Notes on designing a minibinder against a Nostoc DUF4440 domain-containing protein

The target is a DUF4440 domain-containing protein from Nostoc, and the binder is a 94-residue minibinder.

Target sequence: MGASGRRYSRQYVLDEMEKRYASPEEDTWQTRDFHCLEIAAENYLVTYTLIQGTRITRRSTIWRQTPQGWKIVYHQGTVVENA

Starting binder sequence: GLELVGKSVATHKGKEYRIYVFYDSETDEYEIIVFIFDDDDDDDELLGIIEFTIPASSVKELLDDLEDGLPDDEDFTAELAMIQRFALFILLNQ

The predicted pose of the binder on its target:
């Protein structure tokens, strides 16, 4: 008795989001190459590449899980030169 | 109503996550919707959906606690912080 509901293609989902929520694609940020490493108990280093149009930076953020929730305890960005 | 304020794409362990971040001015909350696909680029099917909300005050507290400031890093936004928190959630639970 599983839900035999509709299967949604990637293109259908993306088209519905664009149709329902108009947004300029030139202004979107893209992130790639995520990596997460637990560097100490409840402390995580997250690294990734951020693309903002033609600007490409490599980002490092250390997150710490606390009883009050997640906190950012460090952030650094470095510009990746366009060779 | 809901306003789309950001979107991103992340890949992890053979899956592609398409992330949409909305802001609800009536509740002062961010709503995040993530569509999950295989990372094979073809015309594939939706594998799943993740939805959750984060109060905007919680994001402000995160940013206010950033000690030693990065005054020359004005590109770090609330939307980017939420995407990183979501990516962390994915990496730790898969």
């Amino acid at each position: 008795m599983g839900a035999s509901g509709r299967r949604y293609s990637r293109q259908y989902v993306l088209d519905e989001m664009e149709k329902r929520y108009a947004s300029p694609e030139e202004d979107t940020w893209q992130t790639r190459d995520f990596h997460c490493l637990e560097i100490a108990a409840e402390n995580y280093l997250v690294t990734y590449t951020l693309i903002q149009g033609t600007r490409i930076t490599r980002r490092s953020t250390i997150w710490r899980q606390t009883p009050q929730g997640w906190k950012i305890v460090y952030h650094q960005g470095t510009v990746v030169e366009n060779a | 109503g809901l306003e789309l304020v950001g979107k991103s794409v992340a890949t992890h362990k053979g899956k592609e996550y398409r992330i949409y971040v909305f802001y609800d001015s009536e509740t002062d909350e961010y709503e995040i919707i993530v569509f999950i696909f295989d990372d094979d680029d073809d015309d594939d099917e939706l594998l799943g959906i993740i939805e959750f909300t984060i109060p905007a005050s919680s994001v402000k507290e995160l940013l206010d606690d950033l000690e030693d400031g990065l005054p020359d890093d004005e590109d770090f936004t609330a939307e980017l912080a939420m995407i990183q928190r979501f990516a962390l959630f994915i990496l730790l639970n898969q």

Every structure and every ranking below was computed; nothing here has been tested at the bench.

1. Trial 1 combined p.Leu70Phe + p.Phe76Tyr + p.Gln84Asp. The triple mutant ranked far better than the starting design, so all three substitutions were carried forward. The starting design had no reliable predicted pose, so there are no old contacts to compare. In the new model, binder Phe70, in a loop, lay against target Tyr74, and Tyr76, in the same loop, sat on target Ile72 and His75. Asp84, on the second helix, hydrogen-bonded to target Tyr48, Thr61 and Trp63. A compact acid probably suits that group of polar hydrogens, but the trial can't say which substitution mattered most.

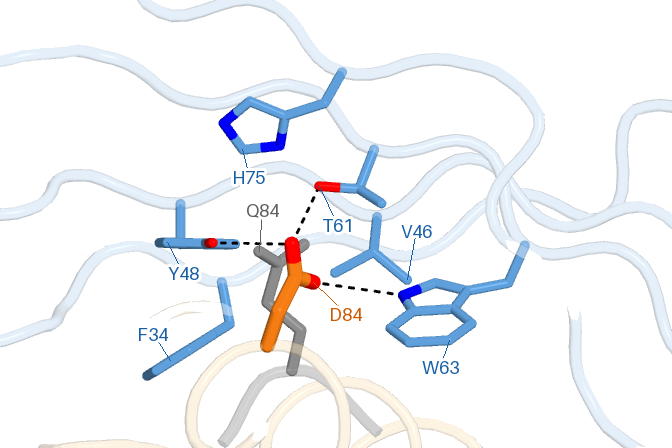
Close-up of p.Gln84Asp, with the old side chain in gray, the new one in orange and target residues including Tyr48, Thr61 and Trp63 in blue. In every panel, a dashed line is a polar contact in that particular model; some don't hold up in repeat predictions, and the text doesn't count them.

2. Trial 2 tested p.Arg18His + p.Leu62Val + p.Tyr76Thr on the new parent sequence. Together they were predicted to weaken binding greatly, and the parent was kept. His18, on a strand, still touched target Leu14, as Arg18 had. On the first helix, Leu62 had packed on target Trp63, Lys71 and Ile72; Val62 met Ile72, Val73, Tyr74 and His75 instead. Thr76 lost the tyrosine's contacts with Ile72 and His75, plausibly because it is small and has no ring. The whole binder also shifted on the target, and strand pairing with target Trp29 disappeared, so no single substitution can be blamed.

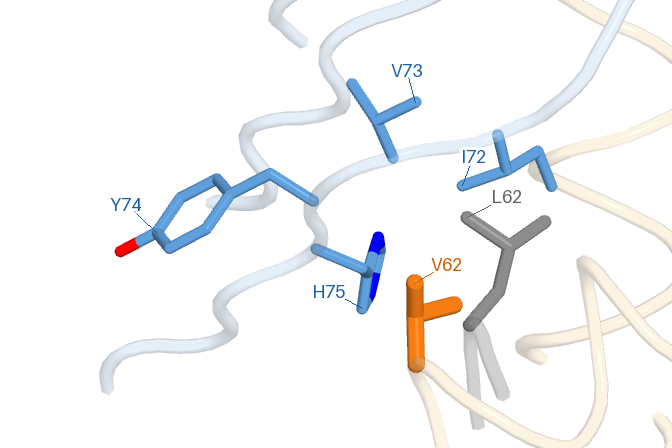
Close-up of p.Leu62Val, with the old binder laid onto the new pose, near target Ile72, Val73, Tyr74 and His75.

3. Trial 3 tested p.Ser8Ala + p.Ala10Met. The pair was predicted to be helpful, and both substitutions joined the parent sequence. They sit on the binder's first strand. Residue 8 rested on target Trp29 before and after, but alanine does so without a hydroxyl. Residue 10 stayed against target Phe34, where methionine offers a longer, greasier side chain than alanine. More nonpolar surface beside two aromatic residues is a reasonable explanation, though the two changes weren't separated. Nearby, Lys7 also gained a hydrogen bond to target Thr28.

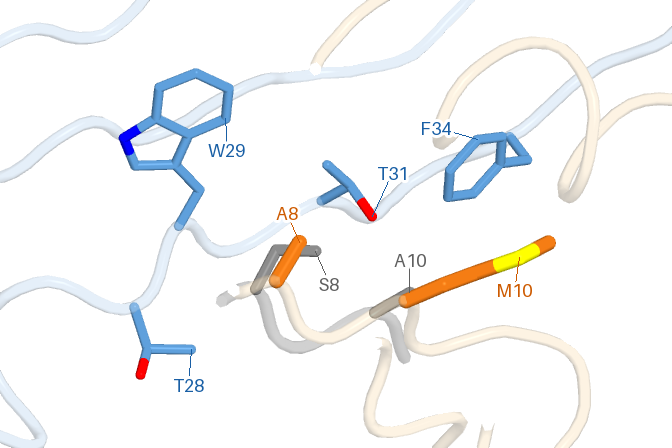
Close-up of p.Ser8Ala and p.Ala10Met beside target Thr28, Trp29, Thr31 and Phe34.

4. Trial 4 tested p.Asp75Glu + p.Leu88Ile + p.Leu91Trp. Predicted affinity was far lower, and none of the three was kept. Asp75, in a loop, had formed salt bridges with target Arg55 and Arg59; Glu75 kept only a backbone hydrogen bond to Arg59, although neighboring Glu74 picked up Arg55. On the second helix, Ile88 held the leucine's contacts with target Trp63 and Trp70 and added Val46. Trp91 kept Cys36 but lost Phe34 and Val46, perhaps because its bulk fits that pocket poorly. The damage can't be divided among the three.

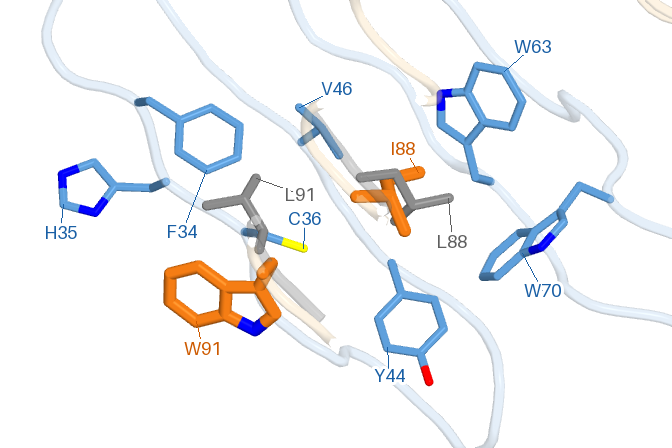
Close-up of p.Leu88Ile and p.Leu91Trp, with target Phe34, Cys36, Val46, Trp63 and Trp70 among the residues drawn.

5. Trial 5 tested p.His12Gln + p.Phe37Gly. The result was a near tie with the parent sequence, which stayed in place. Residue 12, on the first strand, made only marginal contact with target Phe34 in either form. Phe37, on the third strand, had covered target Arg10 and Val13, and glycine, having no side chain, gave up nearly all of that. Other contacts were rearranged: some hydrogen bonds vanished, while Glu16 gained a backbone one to Arg10 and Tyr20 reached Leu14 and Glu18. Those gains may have offset the loss.

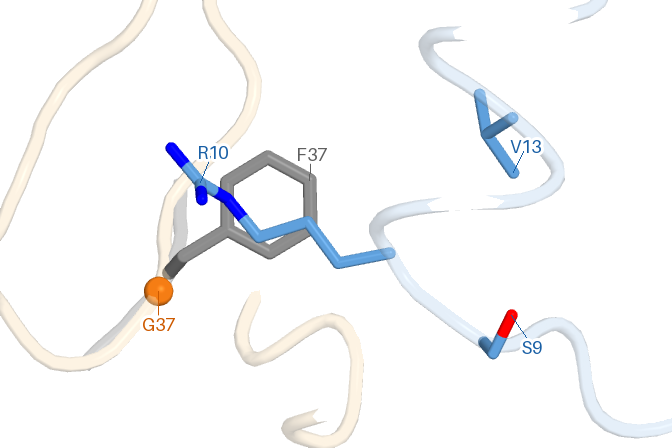
Close-up of p.Phe37Gly near target Ser9, Arg10 and Val13.

6. Trial 6 tested p.Tyr20Trp + p.Asp44Glu + p.Arg85Tyr. This combination ranked worse, and the parent sequence was unchanged. Trp20, on a strand, kept target Met17 and added Glu18. Tyr85, on the second helix, covered target Trp63 and Trp70 just as Arg85 had. The clearest loss was at loop residue 44: aspartate had paired its charge with target Arg10, whereas glutamate kept the backbone hydrogen bond and the packing but not the salt bridge. The longer acid may be placed less well there, though the other two changes could also have contributed.

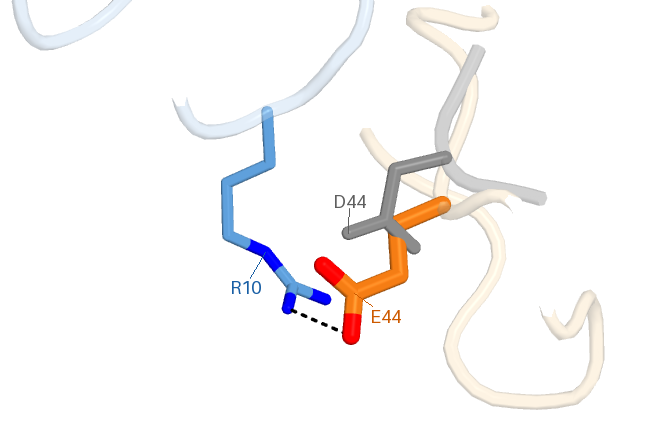
Close-up of p.Asp44Glu, with the old binder laid onto the new pose, at target Arg10.

7. Trial 7 tested p.Lys7Arg + p.Val9Trp + p.Arg18Gln. The triple change was predicted to bind more weakly and was dropped. On the first strand, Lys7 had reached target Ser23, Pro24 and Thr28 with its side chain; Arg7 kept only backbone hydrogen bonds, to Trp29 and Thr31. Trp9 exchanged packing on target Gln30 for Arg32 and lost its pairing with Trp29. Gln18, being uncharged, could no longer form the salt bridge Arg18 had made with target Glu25. All three positions lost something, so the cause remains shared.

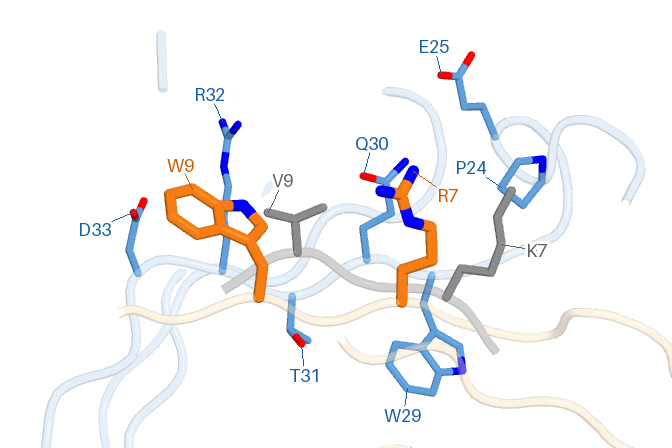
Close-up of p.Lys7Arg and p.Val9Trp, with target Pro24, Trp29, Gln30, Thr31 and Arg32 among the residues drawn.

8. Trial 8 tested p.Gly6Arg alone. It was predicted to be harmless but no improvement, so Gly6 stayed. Glycine at this spot on the first strand had no steady contact with the target. The arginine side chain hydrogen-bonded to the backbone of target Asp27 and lay on Trp29. Those additions did not translate into a better ranking; perhaps holding a long, flexible, charged side chain in place costs about as much as it returns.

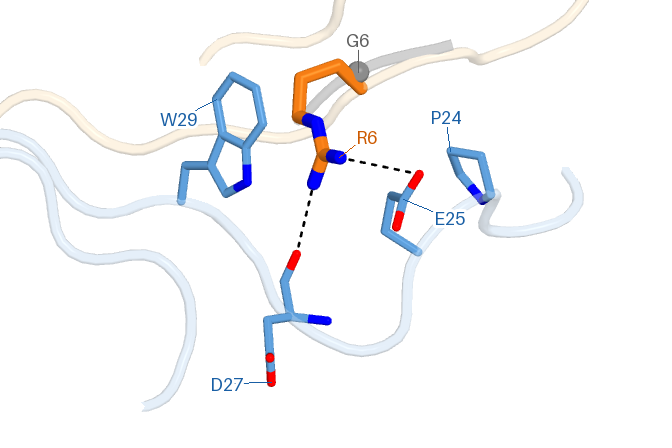
Close-up of p.Gly6Arg near target Pro24, Glu25, Asp27 and Trp29.

9. Trial 9 tested p.Tyr76Phe alone. It ranked better, and Phe76 entered the parent sequence, restoring the residue the starting design had there. The listed contacts don't explain the gain, since both rings packed on target Ile72 and His75. The one chemical difference is the hydroxyl, which had no recorded hydrogen bond to the target. Removing a polar group from a mostly nonpolar contact may be what helped.

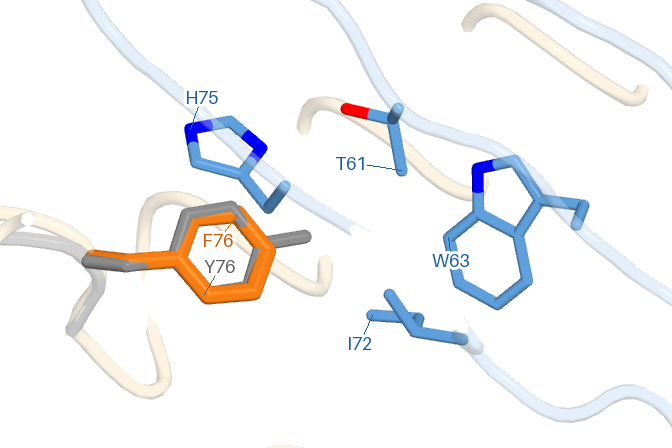
Close-up of p.Tyr76Phe near target Thr61, Trp63, Ile72 and His75.

10. Trial 10 tested p.Lys60Glu + p.Leu80Glu. The pair was predicted to diminish binding severely, and neither was kept. Residue 60, on the first helix, had no steady target contact in either form. Leu80, on the second helix, had packed on target Trp29 and Leu50. Glu80 kept Trp29, lost Leu50, and gained a hydrogen bond to Gln52 and a salt bridge with Arg59. Putting a charge where a nonpolar side chain had been buried probably cost more than the new polar contacts repaid, but Lys60 was changed too.

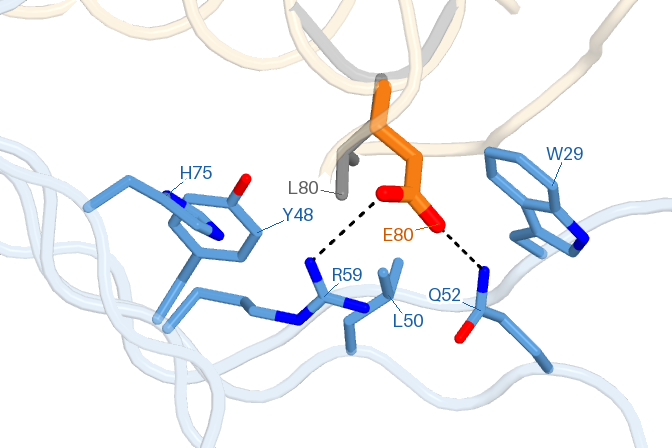
Close-up of p.Leu80Glu near target Trp29, Leu50, Gln52 and Arg59, among others.

11. Trial 11 tested p.Arg18Asp + p.Leu80Glu. It too ranked far worse, and the parent sequence stood. Asp18 reversed the charge, so the salt bridge with target Glu25 gave way to one with Arg10, while packing on Leu14 survived. Glu80 again lost Leu50 and again paired with Arg59, this time with a hydrogen bond to Tyr48. Lys7 also let go of Ser23 and Pro24. Two new salt bridges therefore did not rescue the design, which is consistent with lost nonpolar packing being costly.

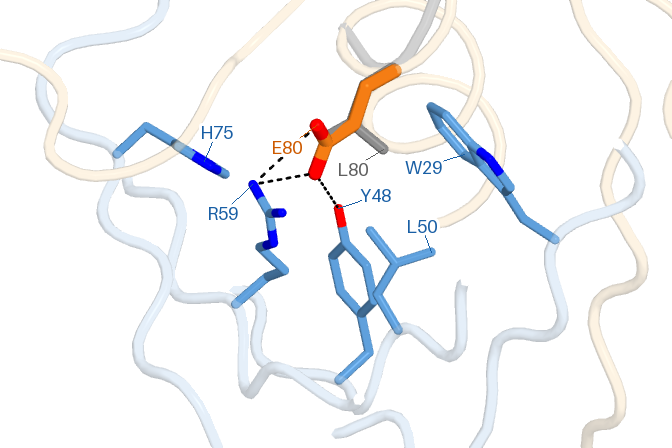
Close-up of p.Leu80Glu near target Trp29, Tyr48, Leu50 and Arg59.

12. Trial 12 tested p.Leu80Ala + p.Asp84Glu. Predicted affinity was much lower, and both were discarded. Ala80 made only slight contact with target Trp29 and Tyr48, as expected for such a short side chain. Glu84 kept the aspartate's hydrogen bonds to Tyr48, Thr61 and Trp63 and also touched Val46, while Leu91 lost its own packing on Val46. The contacts point towards the shortened residue 80, but a subtler penalty at 84 can't be excluded.

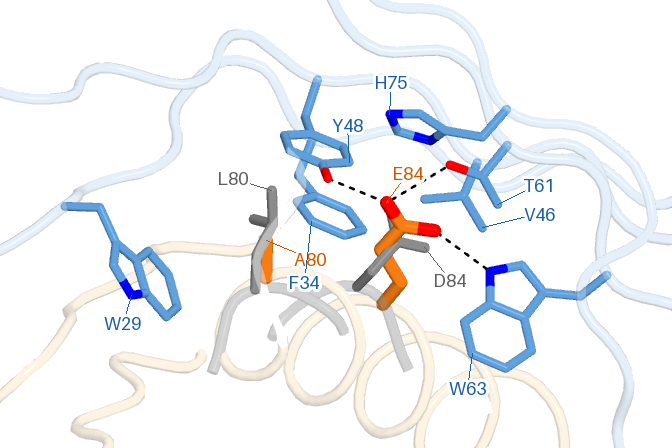
Close-up of p.Asp84Glu and p.Leu80Ala, with target Trp29, Val46, Tyr48, Thr61 and Trp63 among the residues drawn.

13. Trial 13 tested p.Phe86Ala alone. It ranked worse, so Phe86 remained. The contacts can't account for this, because neither side chain, on the second helix, steadily touched the target. Phenylalanine may instead help hold the binder's own fold together, a role alanine is too small to fill.

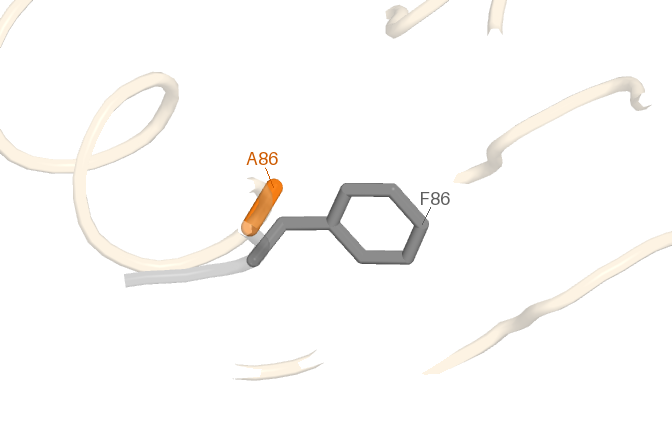
Close-up of p.Phe86Ala, where no target residue is close enough to be drawn.

14. Trial 14 tested p.Gly6Arg + p.Val9Ile. The pair was predicted to be strongly harmful and was not kept. Arg6 again bonded to the backbone of target Asp27 and lay on Trp29. Ile9 kept the strand pairing with Trp29 and Thr31 but moved its packing from Gln30 to Thr28, and Lys7 lost its bonds to the backbone of Ser23 and Pro24. As p.Gly6Arg alone had been neutral, suspicion falls on the slightly bulkier Ile9, or on the two together.

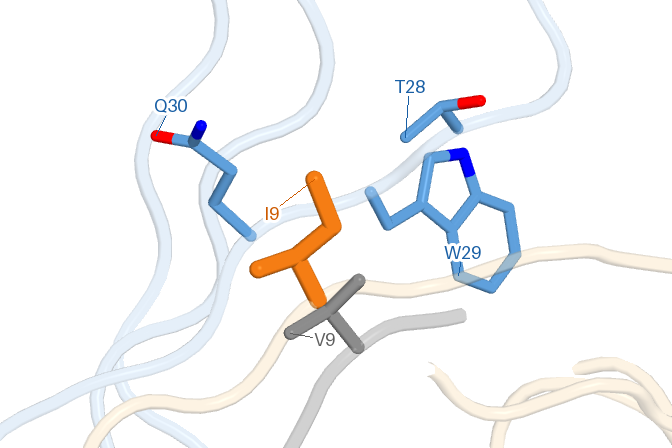
Close-up of p.Val9Ile near target Thr28, Trp29 and Gln30.

15. Trial 15 tested p.Leu80Glu alone. It ranked worse than the parent sequence, which was retained. Without a partner substitution, Glu80 still gave up target Trp29 and Leu50 in exchange for a hydrogen bond to Tyr48 and a salt bridge with Arg59. The substitution is therefore predicted to be harmful by itself, most likely because a charged group replaced a nonpolar one. The larger drops in trials 10 and 11 suggest that their partner changes added to the harm.

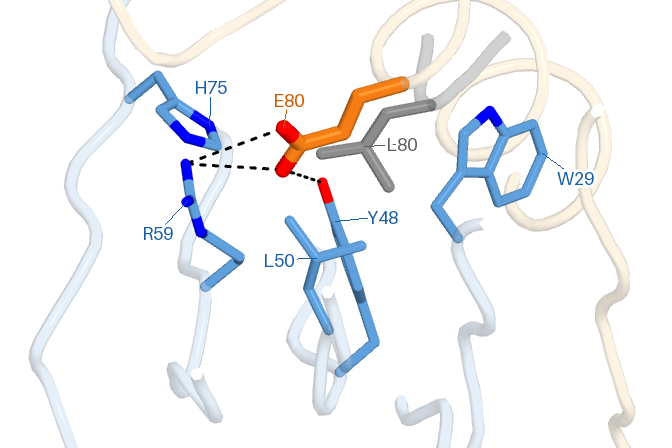
Close-up of p.Leu80Glu near target Trp29, Tyr48, Leu50 and Arg59.

16. Trial 16 tested p.Leu4Glu alone. It was predicted to bind far more weakly, and Leu4 was kept. At the start of the first strand, Leu4 had packed on target Tyr21; Glu4 had no steady contact. The pose shifted, and Lys7 exchanged its hold on Ser23 for a salt bridge with Asp27. A charged side chain is probably a poor substitute for a nonpolar one against that tyrosine ring.

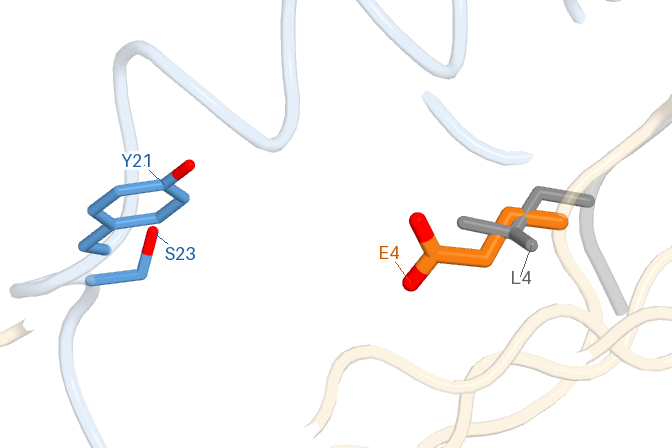
Close-up of p.Leu4Glu near target Tyr21 and Ser23.

The overall best is the parent sequence left by trial 9. It differs from the starting design by p.Ser8Ala, p.Ala10Met, p.Leu70Phe and p.Gln84Asp, and is predicted to bind far better.

Final binder sequence: GLELVGKAVMTHKGKEYRIYVFYDSETDEYEIIVFIFDDDDDDDELLGIIEFTIPASSVKELLDDLEDGFPDDEDFTAELAMIDRFALFILLNQ

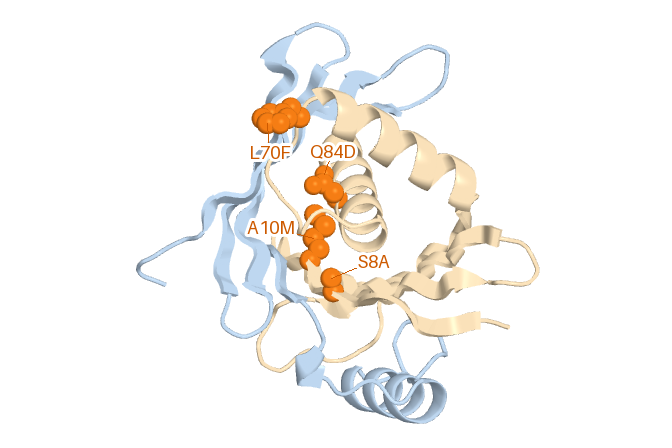
The whole final complex, with the target in pale blue, the binder in pale orange and the side chains that differ from the start as orange spheres.

What this target wants, as far as the predictions go, is a nonpolar binder surface with a few well-placed charges. On the first strand, they favor leucine at 4 against target Tyr21, and small or flexible nonpolar residues at 8 and 10 against Trp29 and Phe34. Lys7 and Val9 are best left alone, though their replacements were never tested singly. On the second helix, position 80 wants a leucine-sized nonpolar side chain: glutamate lost by itself, and alanine lost alongside another change. Leu88 and Leu91 line a nonpolar patch that includes Trp70 and Cys36, and their one joint replacement did badly. At 76, phenylalanine is preferred to tyrosine.

Acids belong where the target offers partners: Asp84 by Tyr48, Thr61 and Trp63, Asp44 by Arg10, and Asp75 by Arg55 and Arg59. Lengthening any of them to glutamate appeared only in losing combinations, so that preference is tentative. Arg18 is similar, since histidine, glutamine and aspartate all lost in company. Position 6 tolerates arginine alone, and the joint change at 12 and 37 cost little. Above all, avoid placing a charge on the nonpolar contacts at 4 and 80, even when a new salt bridge looks attractive, and don't assume that a residue such as Phe86 is expendable because it misses the target.